Engineer: The target is a DUF386 domain-containing protein from a Bacillota bacterium.

Target sequence: MKETDVIIDHISRWREALGFISDEGQFYDYLCKALQCFPDEGAVPLGNKGAKALVSAYTPGKKETLWEAHRKYYDLQFLVSGQERIGWAPLKGLTEEIPYDEEKDIAFYRGTGDFFLFRKEYFILLSPDEGHQPGLFTPGQTPVKKIVIKIPVAHIR

Starting minibinder: MKNFIIKAKNLEEAKEKFKEEVEKIVGEDEELFEELLEEIDELFEEIEKEPEKYKNGEEEAYSHVKGVVFALFIKEENGELIIDGFEPGQ

Predicted structure:
Amino acid sequence: MKETDVIIDHISRWREALGFISDEGQFYDYLCKALQCFPDEGAVPLGNKGAKALVSAYTPGKKETLWEAHRKYYDLQFLVSGQERIGWAPLKGLTEEIPYDEEKDIAFYRGTGDFFLFRKEYFILLSPDEGHQPGLFTPGQTPVKKIVIKIPVAHIR
Amino acid sequence: MKNFIIKAKNLEEAKEKFKEEVEKIVGEDEELFEELLEEIDELFEEIEKEPEKYKNGEEEAYSHVKGVVFALFIKEENGELIIDGFEPGQ
């Protein structure tokens, strides 16, 4: 349980939730700036220890399908605007469906889990031991502006 | 994450439109795209063989190559085929 607990909270509680992460202040500063002015879509490095930000905008419309997980990075997902459903499950309870690809740092799984409403100004931290399904449909089809900060596993340990 | 909606009059047209959406996303990687085209042909052959399995839009079908996945749900509505297609992964 504790080794696979998901961390989800509002950005106003950043320090309480994520203060254990080395150099977390630079991620916080980046996200606060993004709330004021959403950056161009794409990928940019953050700092000099291998973290990066993936910036995207889309309308959530995906039905529940495959779970995904990563091995080289934690996902720190943050919504600048909009909302989506996101699924969460401990990876050990899921069954691999599509094998891990080293270059994409991704594998896909099938199984069941929990689904949450993921709203603007919230973050969720997902470890390599947790499967997730982002981008799921919500009533009203609110567009999202999302940033995923990829944090190398060595950065957190 | 990329989502797209396809409307088509029959399964052959649906397949060709699905290939066009995949090309928009991965077409710069010619080898990956060609491999995906083969997987997509096989996927639509499976759908054609089992229309009752797929026709209500509740059964996921997908093609994948080297960690790249293209998935779809297909249904018949008002005499047309509707595909909800997407590329998962972040």

Analyst: All structures and binding effects here are computed, judged from predicted interfaces rather than measured.

Engineer: Explain what H64N with V69F does to binding.

Analyst: The pair is predicted to impair it severely, so the starting design stays. Binder H64 in strand 2 and V69 in strand 3 both rest against target I98, and V69 also meets target F108. The variant cannot be placed reliably. Losing the histidine ring or crowding this hydrophobic patch could be responsible.

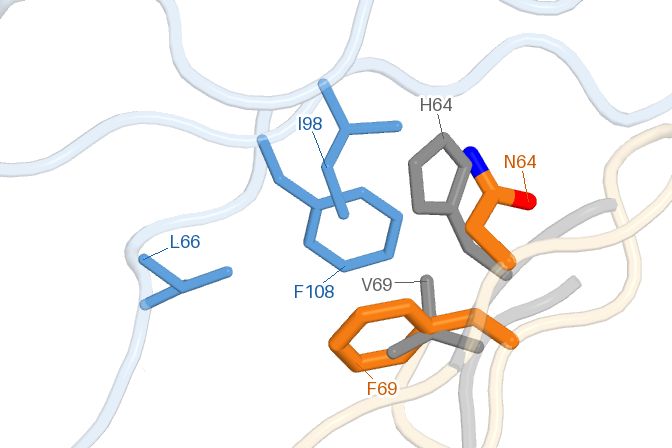
H64N and V69F near target L66, I98 and F108, with old side chains gray, new ones orange and target residues blue. Here and below, any dashes link polar atoms that lie close in one sampled model; a bond that most other predictions lack is treated as absent in the text.

Engineer: Would K66Y with G89F make the binder better?

Analyst: Probably not; it looks far worse. Both are loop positions. Binder K66 only grazes target D101 and K104, while G89 makes a backbone hydrogen bond to target E68. Again no dependable binding arrangement emerges. The tail may need glycine's flexibility, but the edits cannot be separated.

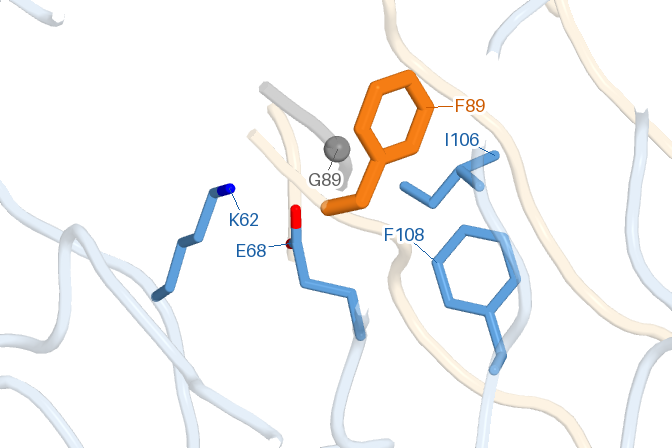
G89F beside target K62, E68, I106 and F108.

Engineer: Does S63V weaken binding?

Analyst: Yes, in the prediction it does. Neither side chain at this strand 2 position steadily touches the target. Yet hydrogen bonds disappear from binder N3 to the target T59 backbone and from the binder Q90 backbone to target K150, suggesting an indirect shift.

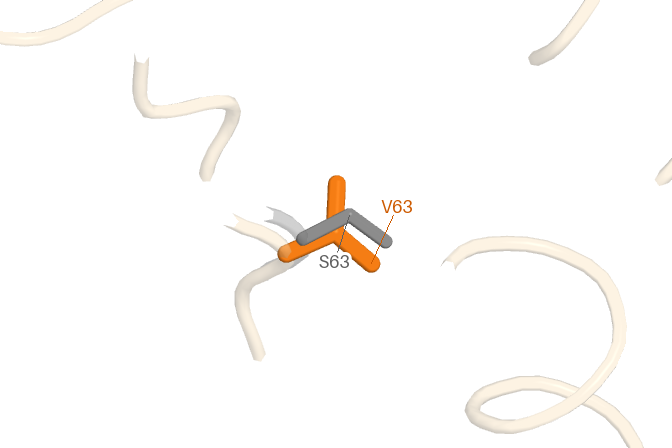
S63V, with no target residue close enough to draw.

Engineer: I'm tempted to drop N3H with K66F from the panel. Would I miss a better binder?

Analyst: No, drop it; predicted binding declines sharply, and the binder's placement becomes uncertain. Binder N3 in strand 1 had bonded to the target T59 backbone, which histidine may not manage. This is also another aromatic replacing binder K66, though never alone, so the cause stays open.

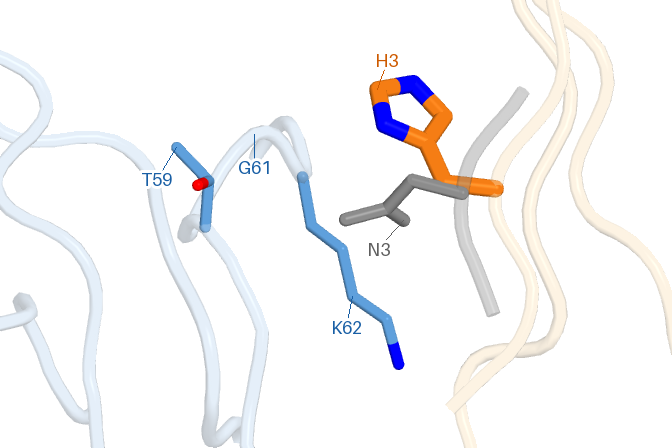
N3H near target T59, G61 and K62.

Engineer: What does M1F do?

Analyst: It greatly impairs predicted binding. The binder's N-terminal methionine nestles against target Y58, P134 and G135. Phenylalanine keeps Y58 but trades the other two for target K62. A flexible chain seems to fit where a rigid ring does not.

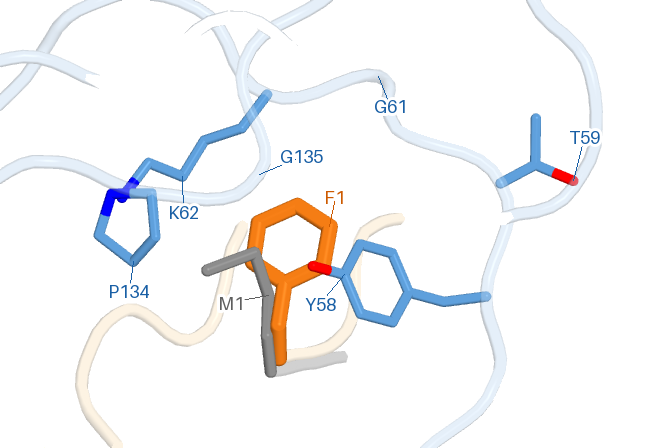
M1F among target Y58, T59, G61, K62, P134 and G135.

Engineer: Would E60D improve the binder?

Analyst: Probably, yes, and it becomes the best design so far. In this binder loop, both acids touch and hydrogen-bond to target T65, but aspartate adds a salt bridge to target R110. The shorter chain apparently positions the charge better, outweighing a lost hydrogen bond between binder Q90 and target K146.

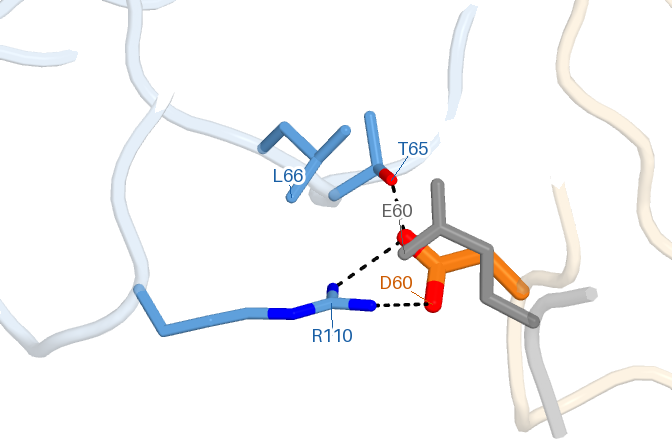
E60D with target T65, L66 and R110.

Engineer: From there, does D60Y weaken binding?

Analyst: Yes, it is predicted to. Tyrosine lies against target T65 and L66 but loses the T65 hydrogen bond and the R110 salt bridge. Elsewhere, the binder's backbone gains a bond from E87 to target K62 and loses the one from Q90 to target K150. Extra surface seems a poor substitute for the charge pair.

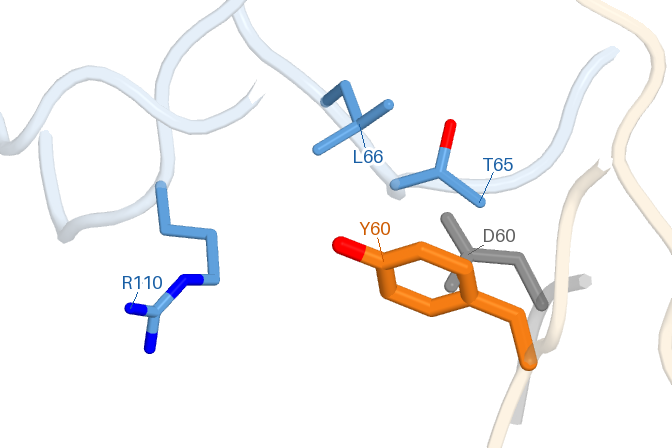
D60Y with target T65, L66 and R110.

Engineer: Would skipping D60Q mean missing a better binder?

Analyst: No, computed binding declines. Glutamine is polar but neutral, and merely brushes target E64, T65 and L66, with neither hydrogen bond nor salt bridge. Together, these variants suggest that both charge and length matter, and D60 stays.

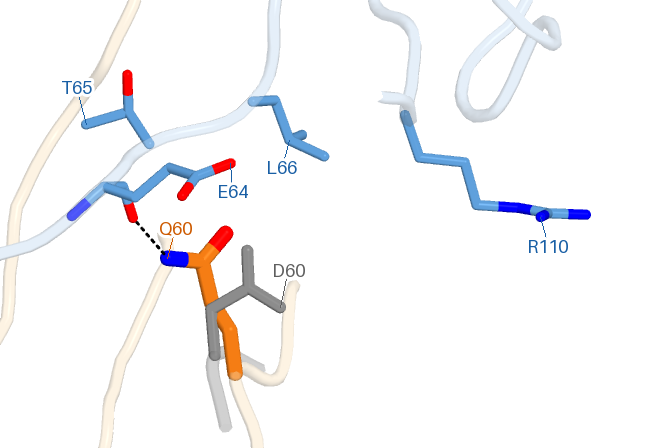
D60Q near target E64, T65, L66 and R110.

Engineer: Explain what G57Q does.

Analyst: It impairs modelled binding. This binder loop glycine hydrogen-bonds to target K63 through its backbone. Glutamine still bonds to K63, but the backbone link goes. The loop may favor a shape that glycine adopts more easily.

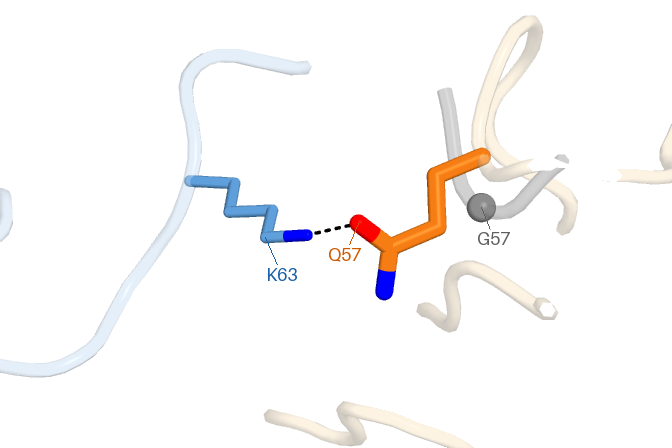
G57Q beside target K63.

Engineer: Would G57L make the binder better?

Analyst: Probably not; it looks far worse. Leucine makes only glancing contact with target K63, and the binder Q90 backbone loses target K150. Leucine may restrict the loop as glutamine does, without offering a polar group in return.

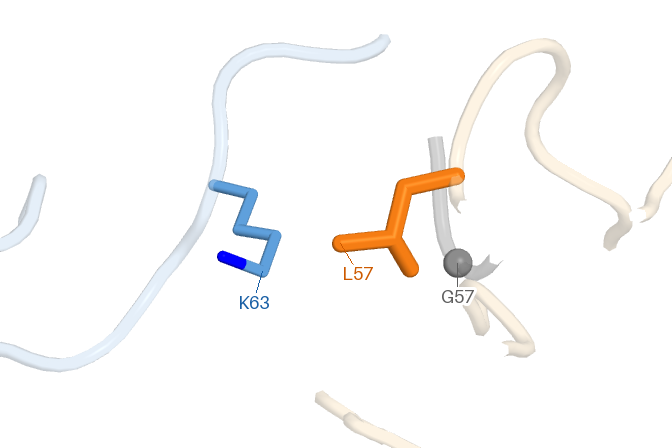
G57L beside target K63.

Engineer: Does F73R weaken binding?

Analyst: Yes, heavily, by prediction. Binder F73 in strand 3 leans on target K63 and T65. Arginine still touches K63 and bonds to the target E64 backbone, but puts positive charge beside that lysine, which likely repels it. Binder Y62 switches its hydrogen bond from target E97 to T65, while the links from binder D60 to target R110 and from binder Q90 to target K150 vanish.

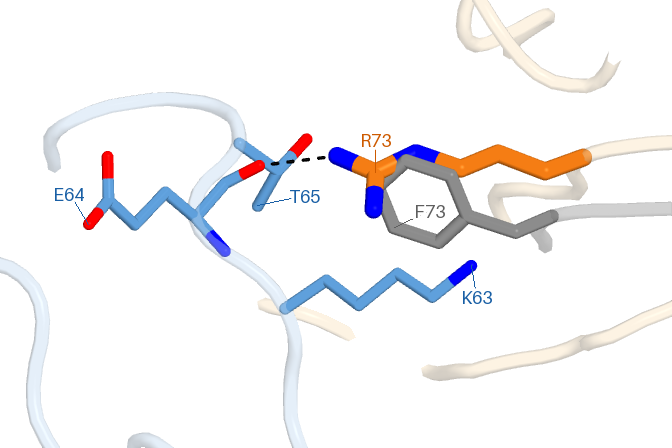
F73R near target K63, E64 and T65.

Engineer: If I drop A71L, do I miss a better binder?

Analyst: Yes, keep it; it is expected to bind better and becomes the best design so far. Alanine at this strand 3 position has no lasting target contact. Leucine reaches target T65 and L66, plausibly filling a gap with nonpolar surface.

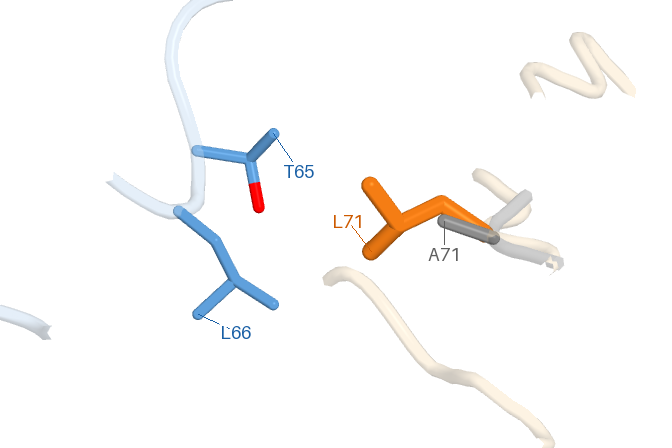
A71L facing target T65 and L66.

Engineer: What do I83L and P88L do together?

Analyst: They enhance predicted binding, and both carry forward. Binder position 83 in strand 4 makes no steady target contact either way. In the tail, P88 touches target F108, whereas leucine also covers target T65 and L66. Binder Q90 gains a hydrogen bond to target Y58 and contact with P134, while binder G57 loses its bond to target K63 and binder F73 leaves target T65. Broader hydrophobic coverage could explain the gain, but neither edit is isolated.

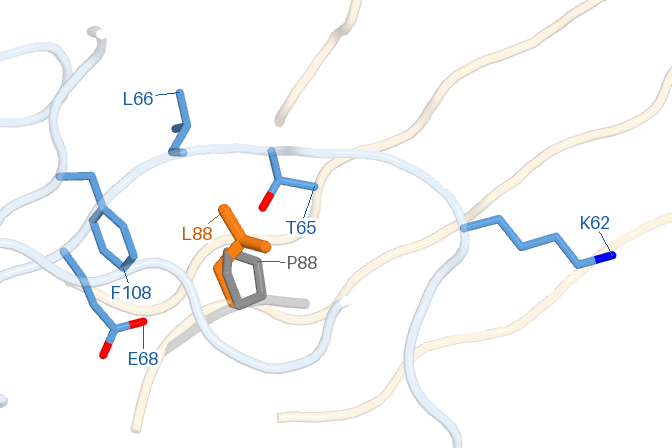
P88L among target K62, T65, L66, E68 and F108.

Engineer: Would L88M make that binder better?

Analyst: Probably not; it looks far worse, with no trustworthy bound position. Binder L88 had spanned target T65, L66 and F108. Methionine is also hydrophobic, so leucine's branched shape may matter, though the contacts cannot explain so large a drop.

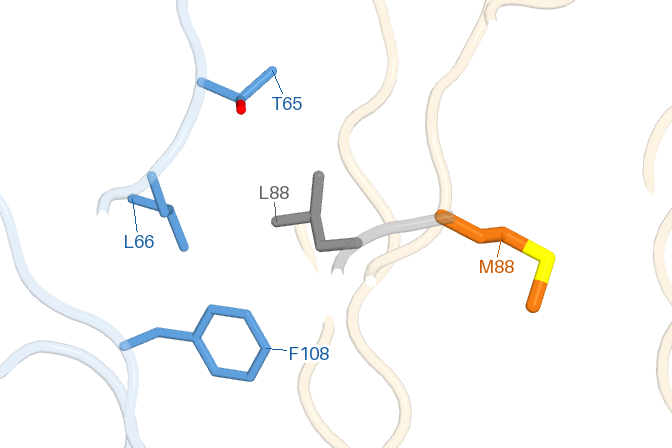
L88M laid onto the earlier design's pose, with target T65, L66 and F108.

Engineer: Does going back with L71A weaken binding?

Analyst: Yes, the prediction says so. Alanine gives up target T65 and L66. Binder F73, D84 and F86 gain contacts with target T65, K63 and K62 respectively, but binder K2 and N3 lose their links to target E41, A57 and T59. Leucine appears to help seat the whole binder, and it stays.

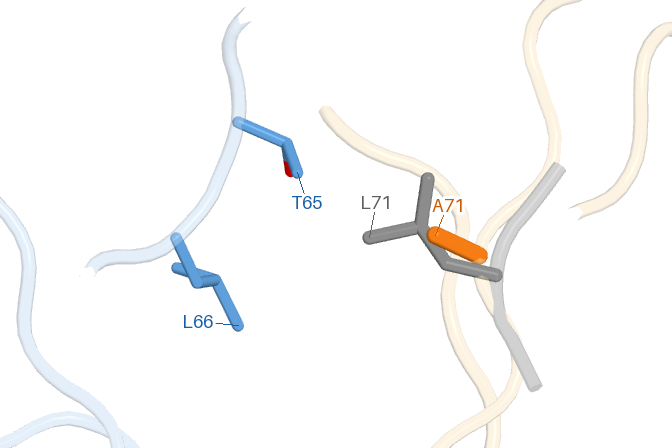
L71A facing target T65 and L66.

Engineer: Which design is best overall?

Analyst: The one carrying E60D, A71L, I83L and P88L. It is predicted to bind far better than the start, with a confidently modelled interface.

Final sequence: MKNFIIKAKNLEEAKEKFKEEVEKIVGEDEELFEELLEEIDELFEEIEKEPEKYKNGEEDAYSHVKGVVFLLFIKEENGELILDGFELGQ

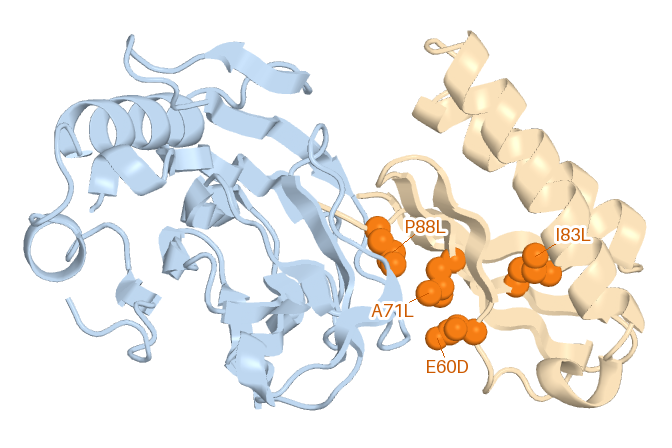
The final complex, with the target pale blue, the binder pale orange and changed side chains as orange spheres.

Engineer: What does this target want from a binder?

Analyst: The predictions favor nonpolar cover over target T65, L66, I98 and F108, supplied by binder L71, L88 and V69 alongside Y62, H64 and F86. They favor a short acid at binder 60 for target R110, flexible methionine at binder 1 against target Y58 and P134, and an uncharged ring at binder 73 beside target K63.

Polar contacts hold both ends. Binder K2 and N3 engage target E41, A57 and T59, while binder G89 and Q90 hydrogen-bond to target Y58, E68, H70, Q77, K146 and K150.

In the binder, the predictions argue against positive charge at 73, phenylalanine at 1, neutral residues at 60, larger residues in place of G57, valine at 63, alanine at 71 and methionine at 88. Changes at 3, 64, 66, 69 and 89 also warrant caution, though they fare badly only as tested, in pairs.